Client: A proline on a helix of my target, an ABM domain-containing protein from Acinetobacter, sits against an antibody Fv. What surrounds it?

Target sequence: MVIEQAQITVHAGQEQAFEKKFYEVSEVFRNTEGCQKFRLLRGIDHPQNYALVIQWTSKEIHEAFMQTAEFKQWFTAIKPFLAERIKMEHFERTL

Starting Fv: VH: QVQLVESGGGVVRPGRSLRLSCAASGFTLSDYAMNWVRQAPGKGLEWVAYILDDGSLKYYRDSVKGRFTISRDDSKNTLYLQMNSLRTEDTAVYYCAREHGGLDDDDYNAGYFDVWGLGTTVTVSS VL: DIVMTQSPLSLSVTPGEPASISCRSSQSLYFYGISNFLDWYLQKPGHSPQLLIYLASKRASGVPDRFSGSGSGTEYTLKISRVEAEDVGVYYCMQNLLIPYTFGQGTKLEIK

Predicted complex (target, then binder):
Amino acid sequence: MVIEQAQITVHAGQEQAFEKKFYEVSEVFRNTEGCQKFRLLRGIDHPQNYALVIQWTSKEIHEAFMQTAEFKQWFTAIKPFLAERIKMEHFERTL
Amino acid sequence: QVQLVESGGGVVRPGRSLRLSCAASGFTLSDYAMNWVRQAPGKGLEWVAYILDDGSLKYYRDSVKGRFTISRDDSKNTLYLQMNSLRTEDTAVYYCAREHGGLDDDDYNAGYFDVWGLGTTVTVSS
Amino acid sequence: DIVMTQSPLSLSVTPGEPASISCRSSQSLYFYGISNFLDWYLQKPGHSPQLLIYLASKRASGVPDRFSGSGSGTEYTLKISRVEAEDVGVYYCMQNLLIPYTFGQGTKLEIK
Repeated sequence: MVIEQAQITVHAGQEQAFEKKFYEVSEVFRNTEGCQKFRLLRGIDHPQNYALVIQWTSKEIHEAFMQTAEFKQWFTAIKPFLAERIKMEHFERTL
Repeated sequence: QVQLVESGGGVVRPGRSLRLSCAASGFTLSDYAMNWVRQAPGKGLEWVAYILDDGSLKYYRDSVKGRFTISRDDSKNTLYLQMNSLRTEDTAVYYCAREHGGLDDDDYNAGYFDVWGLGTTVTVSS
Repeated sequence: DIVMTQSPLSLSVTPGEPASISCRSSQSLYFYGISNFLDWYLQKPGHSPQLLIYLASKRASGVPDRFSGSGSGTEYTLKISRVEAEDVGVYYCMQNLLIPYTFGQGTKLEIK
């Protein structure tokens, strides 16, 4: 089991539109085998910043998902909101 | 036959306004994000403005923000660029460009400009 | 903004010989699982730009196979294996990963 954290920064003023779009296209995560749960967190200190936190069965399953048409469609939907490159890391729980 | 044709260019004095039109034929404009790109005489290409396929997102290069407005009228299959408070540095050929976003293509996420208009010339001089 | 830097800015080539144009970006254009968001355009004298290469390495429809693109991350190359007279014009790279989309300065290709 691995935790993915994706840091997403959107263009100023587009925060609500991004959240709406993310909700509309987030079905891809719910429908992916090996995606156990996910959350989109909005930054309190910097509202343009978001954390997408996803629990995956394995890093290999996440990497396979990124090759699917469903992931590419998701990225296409969110791409116009991006002010910066998405930064992704994988973590394992220690506690 | 897929085509984009710009119009509305001309010669104007600084501080005046122009409205450029980009007529699309051979495809449905509302299926695509659209862009304006300009080229000053003897210079390179410069992205100007973006509009999403449903019109819900618009972006501008910093130097035109607040002066230019991109819009679309999907019932007329036409893209517009309203240019207010024109400056001499806005002098350029203006192209409209269709951004690729085809749903049936293996290159679905590419975002390249697959169709360019013929260009319309805007000259701002005193 | 992502800055795109081309070199050389001018290139004079004998017909039938190869040409190579380099493009560097100030940030990586790679997104995991998808590709490198780098395009190449040719503007022939007196014409609108036309797409040559997209996603760093894919040829647009109707583009001859003597054109090829390569690279990843921050460094990209357009190659012409044998330059022909109709290849004259200005070549631009463009990134489309992040708005604002940005072009390189252009590389003018001439026949020697």

Consultant: That is Pro80, met by VH Tyr50, Leu57 and Tyr59 of CDR-H2. Nearby, CDR-L1 covers the target's Phe71 and Phe75. Numbering is sequential along each chain, and I mark antibody residues VH or VL; the rest are the target's. All structures and outcomes here are predicted, not measured.

Client: Round one pairs VL Y30D with VL L97Q. What happens?

Consultant: No predicted change, so the starting Fv remains the working design. VL residue 30 hydrogen-bonds to Arg85 through its backbone, which aspartate does as tyrosine did, and VL Gln97 rests on Arg85 like the leucine. Elsewhere, VL Tyr32 gains hydrogen bonds while VH Asn109 loses its own.

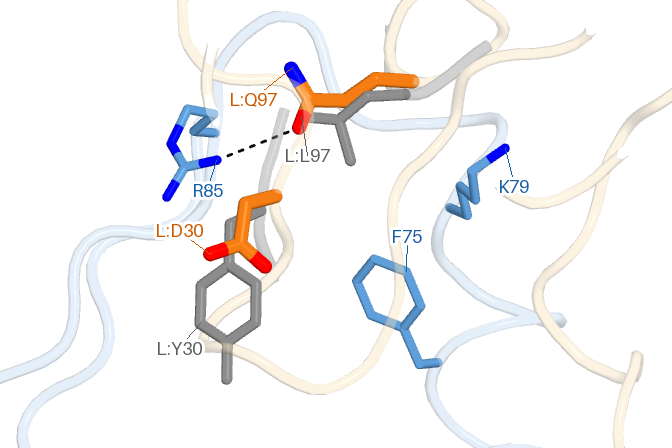
VL Y30D and L97Q near Phe75, Lys79 and Arg85, with old side chains gray, new ones orange and target residues blue. The close-ups each come from a single predicted structure, whose polar contacts are dashed; the text goes by what most predictions agree on, which may be fewer bonds.

Client: What about VL F31L?

Consultant: The prediction is level. The phenylalanine touches Phe71, Phe75 and Ile86, whereas the smaller leucine gives up Phe71. An aromatic ring appears dispensable here.

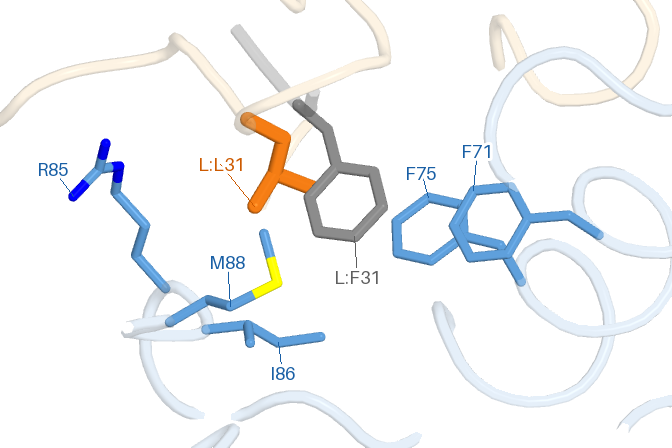
VL F31L among Phe71, Phe75 and Ile86.

Client: And VL I34D?

Consultant: Neither a predicted gain nor a loss. Isoleucine lies against Phe71, Lys72 and Phe75, while aspartate finds no lasting partner. Shedding hydrophobic contact would normally cost something, so the contacts don't explain this tolerance.

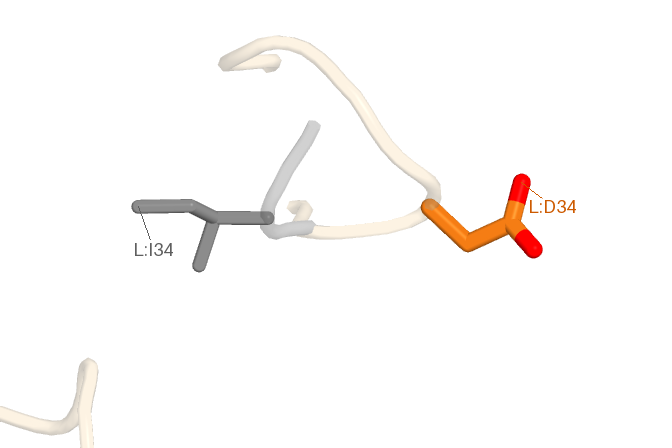
VL I34D, with the old binder laid onto the new pose and no target residue close enough to draw.

Client: How do VL F31Q and VL N96S fare together?

Consultant: They bring a predicted gain and enter the working design. VL Gln31 gives up the ring's contact with Phe71, stays against Phe75 and Ile86, and adds a hydrogen bond to the Ile86 backbone. VL Ser96 keeps the asparagine's backbone bond to Lys79. An amide may suit a spot where the target's main chain is accessible, but neither swap is tested alone.

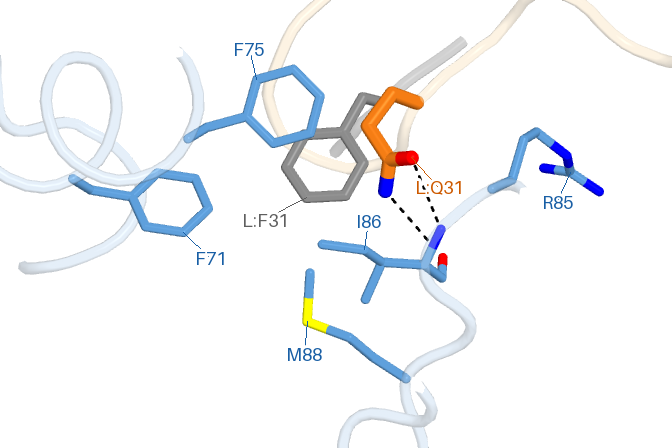
VL F31Q beside Phe71, Phe75 and Ile86.

Client: Suppose VH A110D comes with the reversal VL Q31F?

Consultant: That is a predicted loss, and both are dropped. The restored ring regains Phe71 but cannot bond to the Ile86 backbone. VH Asp110, like the alanine, only grazes Thr76 and Lys79. This fits a preference for glutamine at VL 31, though the added charge could also be responsible.

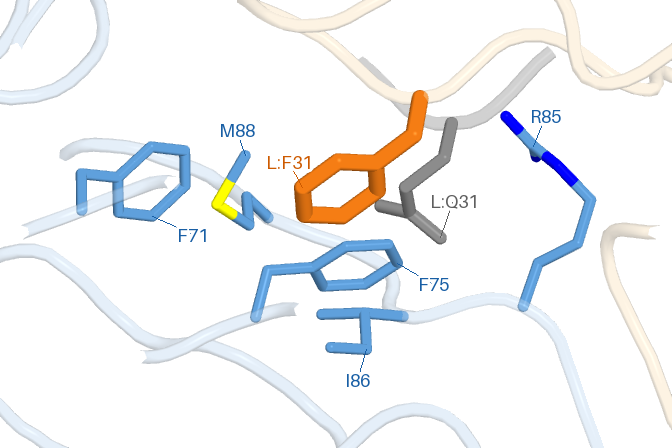
VL Q31F with Phe71, Phe75 and Ile86.

Client: What does VL Y32M do?

Consultant: It leaves the prediction about where it was. Tyrosine reaches Met66 and Met88, and methionine only Met88, suggesting that the Met66 contact contributes little.

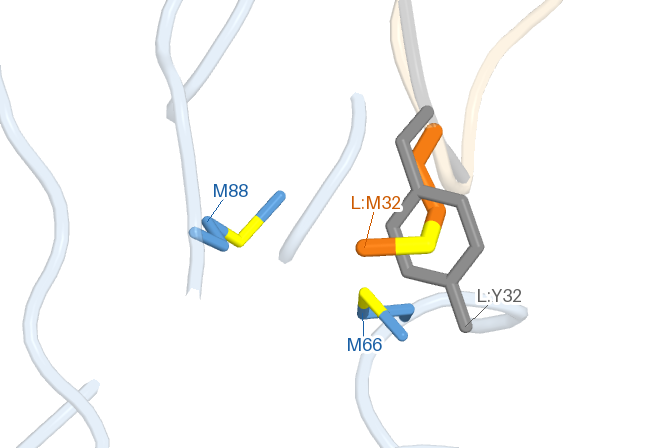
VL Y32M next to Met66 and Met88.

Client: And VH A110T by itself?

Consultant: No appreciable predicted change. Threonine adds a hydroxyl and a methyl group, yet it skims Thr76 and Lys79 just as alanine does.

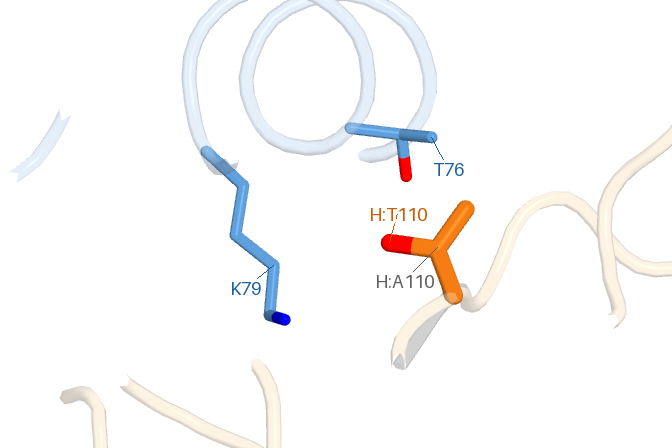
VH A110T near Thr76 and Lys79.

Client: Round eight is VH D31N, in CDR-H1. How does it compare?

Consultant: It is a predicted tie. Neither side chain holds a steady contact with the target, which probably explains why removing the charge matters so little.

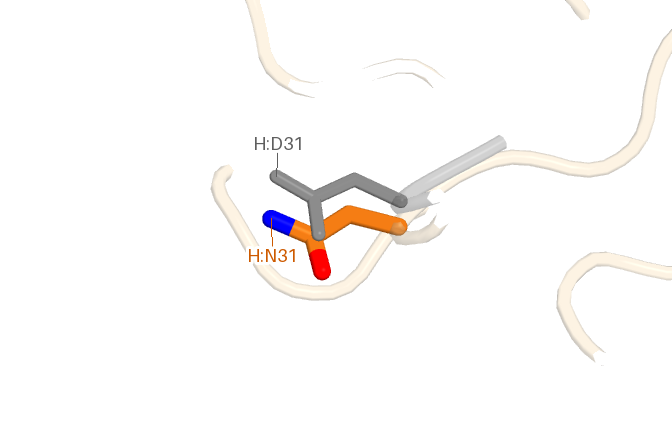
VH D31N, with no target residue near enough to show.

Client: What comes of VL S28T with VL I99Y?

Consultant: A large predicted loss, so the working design stands. VL Thr28 settles against Arg85, which serine only brushed. VL Tyr99 retains the isoleucine's Pro80 contact and backbone bond to His11. Elsewhere, VH Tyr59 leaves Gln14 and VL Leu97 leaves Arg85, while VL Tyr101 gains a hydrogen bond to Lys79. The bulkier ring may disturb its neighbours, but these modest shifts don't account for the size of the loss or single out either swap.

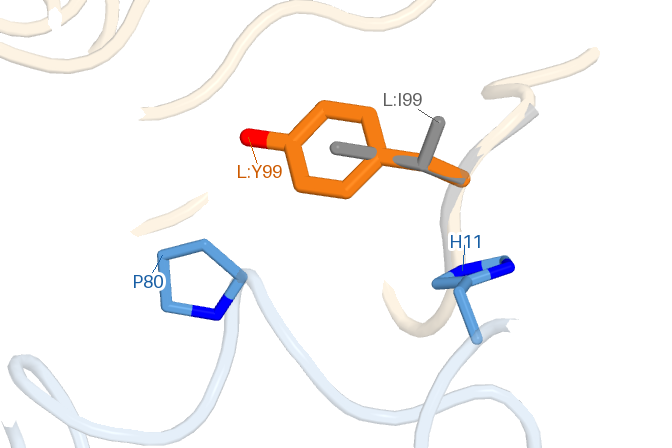
VL I99Y beside His11 and Pro80.

Client: How about VH A110T, VL F37Y and VL I99H together?

Consultant: The trio gives a predicted loss and is set aside. VH Thr110 now leans on Thr76, and VL Tyr37 keeps the phenylalanine's contacts with Phe75 and Lys79. VL His99, however, loses the backbone bond to His11 and scarcely reaches Pro80. VH Tyr50 and VH Tyr59 also stop packing against the proline, so a loosened enclosure there is a plausible cause.

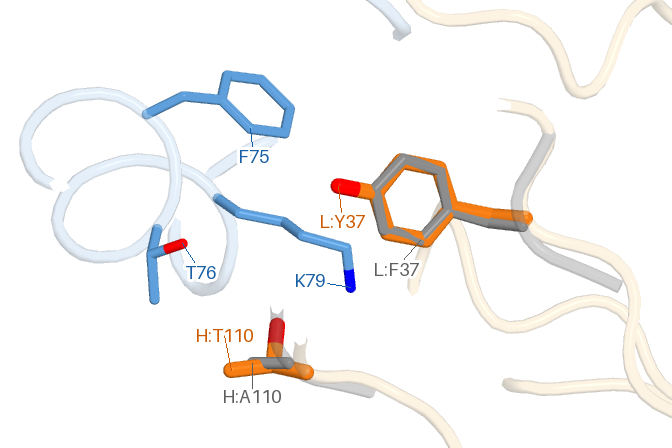
VL F37Y and VH A110T with Phe75, Thr76 and Lys79.

Client: And the combination of VH D53Y, VL Y32P and VL F37Y?

Consultant: A predicted gain, and all three join the working design. VH Tyr53 hydrogen-bonds to Lys21, where the shorter aspartate had no stable contact. VL Pro32 trades the tyrosine's packing on Met66 and Met88 for a light touch on Met66 and Phe71, and VL Tyr37 stays on Phe75 and Lys79. The new reach to Lys21 may help, as may proline's stiffening of the loop, but the credit can't be divided. VL Gln31 loses its hold on Ile86, so that hydrogen bond seems optional.

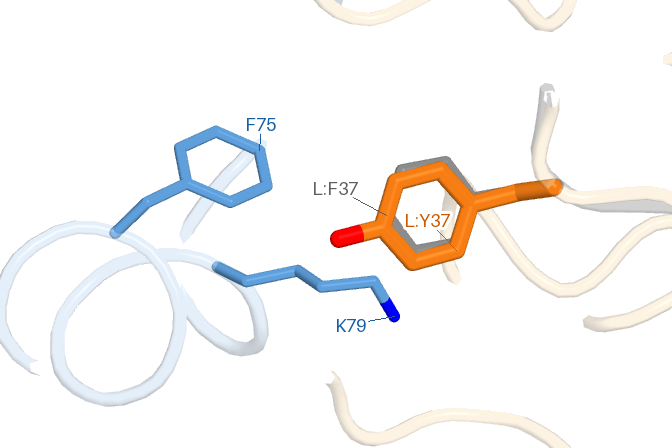
VL F37Y against Phe75 and Lys79.

Client: On that background, what do VH A110T and VL I99H do?

Consultant: The prediction holds steady, and neither is kept. VH Thr110 again meets Thr76, and VL His99 again slackens on His11 and Pro80. VH Tyr50 leaves the proline too, but VH Tyr59 stays on it, unlike in round ten. That difference may be why the swaps are tolerated here.

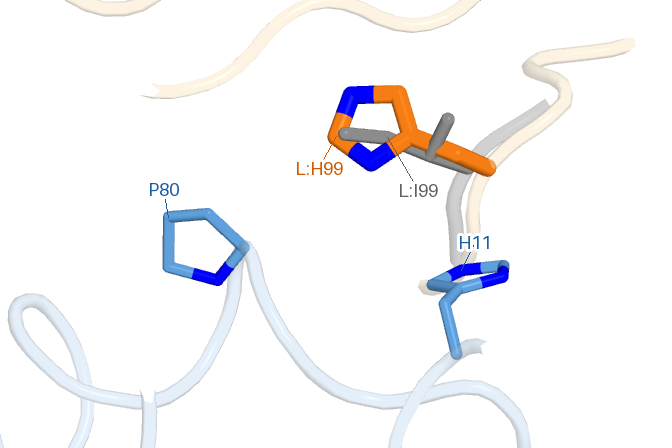
VL I99H near His11 and Pro80.

Client: What follows from VH Y59G?

Consultant: A predicted loss, so tyrosine stays. It lies against His11, Gln14 and Pro80 and hydrogen-bonds to the proline's backbone; glycine does none of this. VH Asp54 gains a salt bridge to Lys21 but also approaches the like-charged Glu24. Because this swap comes alone, it is good evidence that the tyrosine matters.

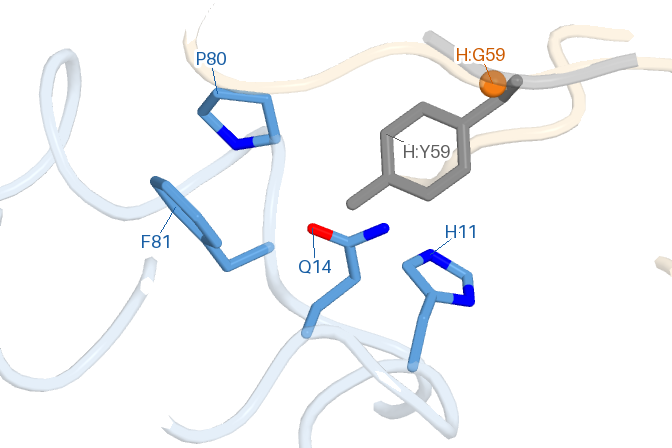
VH Y59G with His11, Gln14, Pro80 and Phe81.

Client: And VH L57A, in the same loop?

Consultant: Essentially no predicted change. Leucine contacts Gln14, Pro80 and Phe81, while alanine merely brushes Gln14 and Phe81. VH Leu52 picks up Pro80 and Phe81, however, and may compensate.

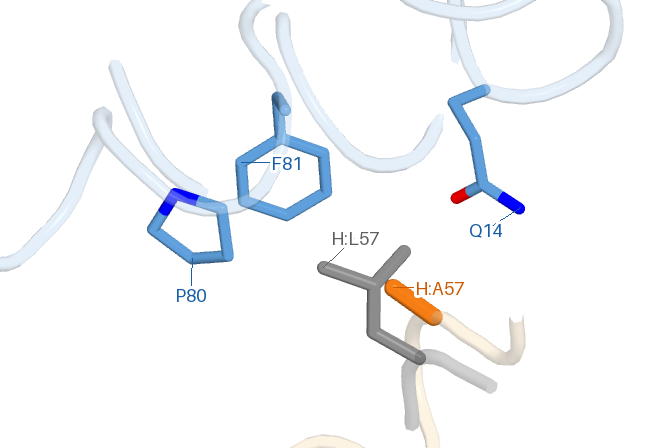
VH L57A beside Gln14, Pro80 and Phe81.

Client: Where do VH Y59H, VL S96Q and VL I99H lead?

Consultant: To a large predicted loss, and none is retained. VH His59 keeps His11 and the bond to the Pro80 backbone, but lacks the tyrosine's packing on Gln14 and Pro80. VL His99 touches Pro80 without bonding to His11. VL Gln96 adds a hydrogen bond to Lys79 beyond the existing backbone one, which doesn't rescue the set. Thinner cover around the proline may contribute, though the effects can't be separated.

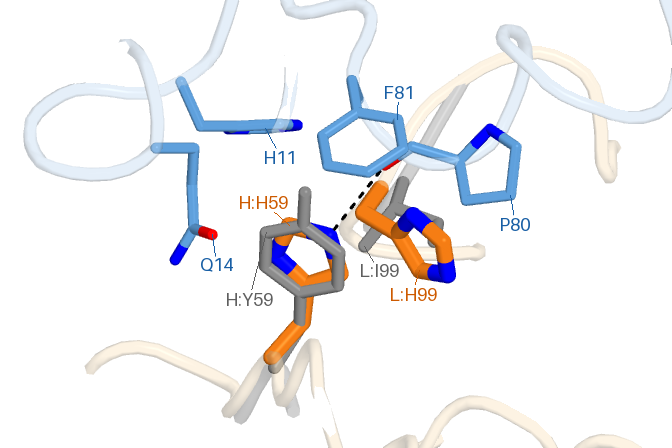
VH Y59H and VL I99H around His11, Gln14, Pro80 and Phe81.

Client: What about VH Y50R, VH N109P and VL Q27S?

Consultant: The predicted loss is large, and the working design is unchanged. Beforehand, VH Tyr50 rests on Pro80, VH Asn109 grazes Lys72 and Thr76, and VL Gln27 grazes Arg85. Afterwards, the Fv can't be placed reliably, so there are no new contacts to interpret. A charge beside Pro80 or a constrained CDR-H3 backbone could be at fault, but both are conjecture.

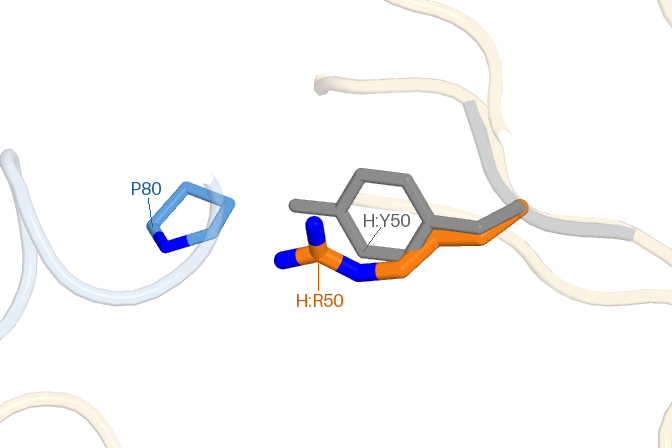
VH Y50R near Pro80, with the variant laid onto the earlier design's pose.

Client: And VH N109V alone?

Consultant: It yields a predicted gain and is carried forward. Asparagine lightly touches Lys72 and Thr76, and valine only skims Thr76. VL Tyr101 gains a hydrogen bond to Lys79, but that also appears in the losses of rounds nine and thirteen. The contacts leave this gain unexplained; the branched side chain might favor a useful loop shape.

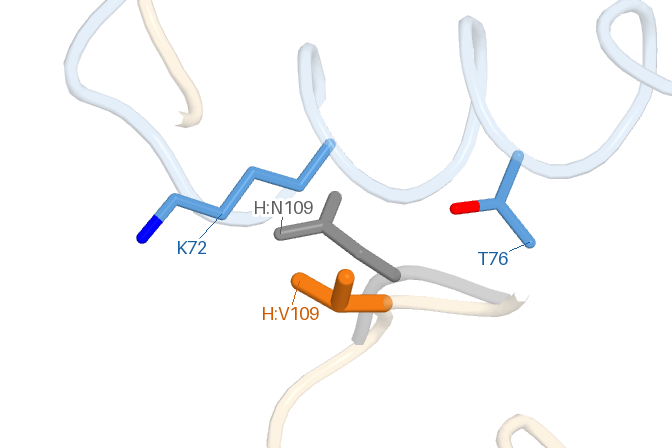
VH N109V next to Lys72 and Thr76.

Client: Which design is best overall?

Consultant: The one with VH D53Y and N109V plus VL F31Q, Y32P, F37Y and N96S. It shows a large predicted gain over the start, with a confidently modelled interface.

Final Fv: VH: QVQLVESGGGVVRPGRSLRLSCAASGFTLSDYAMNWVRQAPGKGLEWVAYILYDGSLKYYRDSVKGRFTISRDDSKNTLYLQMNSLRTEDTAVYYCAREHGGLDDDDYVAGYFDVWGLGTTVTVSS VL: DIVMTQSPLSLSVTPGEPASISCRSSQSLYQPGISNYLDWYLQKPGHSPQLLIYLASKRASGVPDRFSGSGSGTEYTLKISRVEAEDVGVYYCMQSLLIPYTFGQGTKLEIK

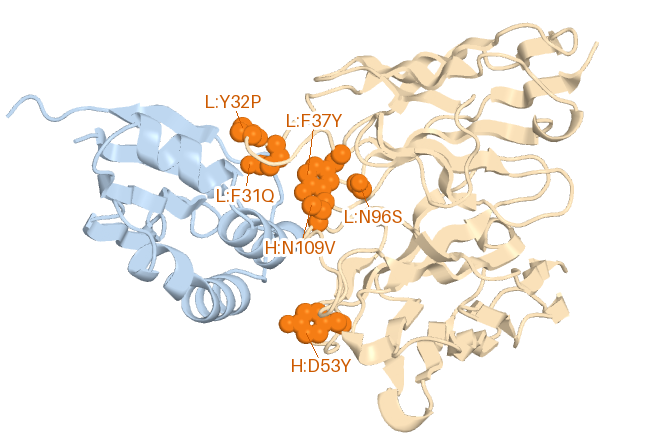
The whole final complex, with the target pale blue, the binder pale orange and side chains that differ from the start as orange spheres.

Client: So what does this target want from a binder?

Consultant: The predictions favor aromatic and aliphatic cover around Pro80, most clearly tyrosine at VH 59, accompanied by VH Tyr50 and VL Ile99. Phe75 is covered by VL Gln31, VL Ile34 and VL Tyr37, while VL Leu98 lies along Leu82, Ala83 and Glu84. The VL backbone supplies hydrogen bonds to His11, Lys79 and Arg85, so loop placement probably matters as well as side chains.

They also favor valine at VH 109, the only gain traced to a single swap. Polar glutamine at VL 31 and small serine at VL 96 are supported as a pair. A tyrosine at VH 53 reaching Lys21, proline at VL 32 and tyrosine at VL 37 are supported as a trio. VH 31, VH 57, VH 110 and VL 34 tolerate the single swaps tried.

Avoid stripping the side chain from VH 59, and be wary of arginine at VH 50 or rings at VL 99. Those last cautions come from combined swaps, and VL His99 is tolerated once, but every large predicted loss includes a change beside Pro80.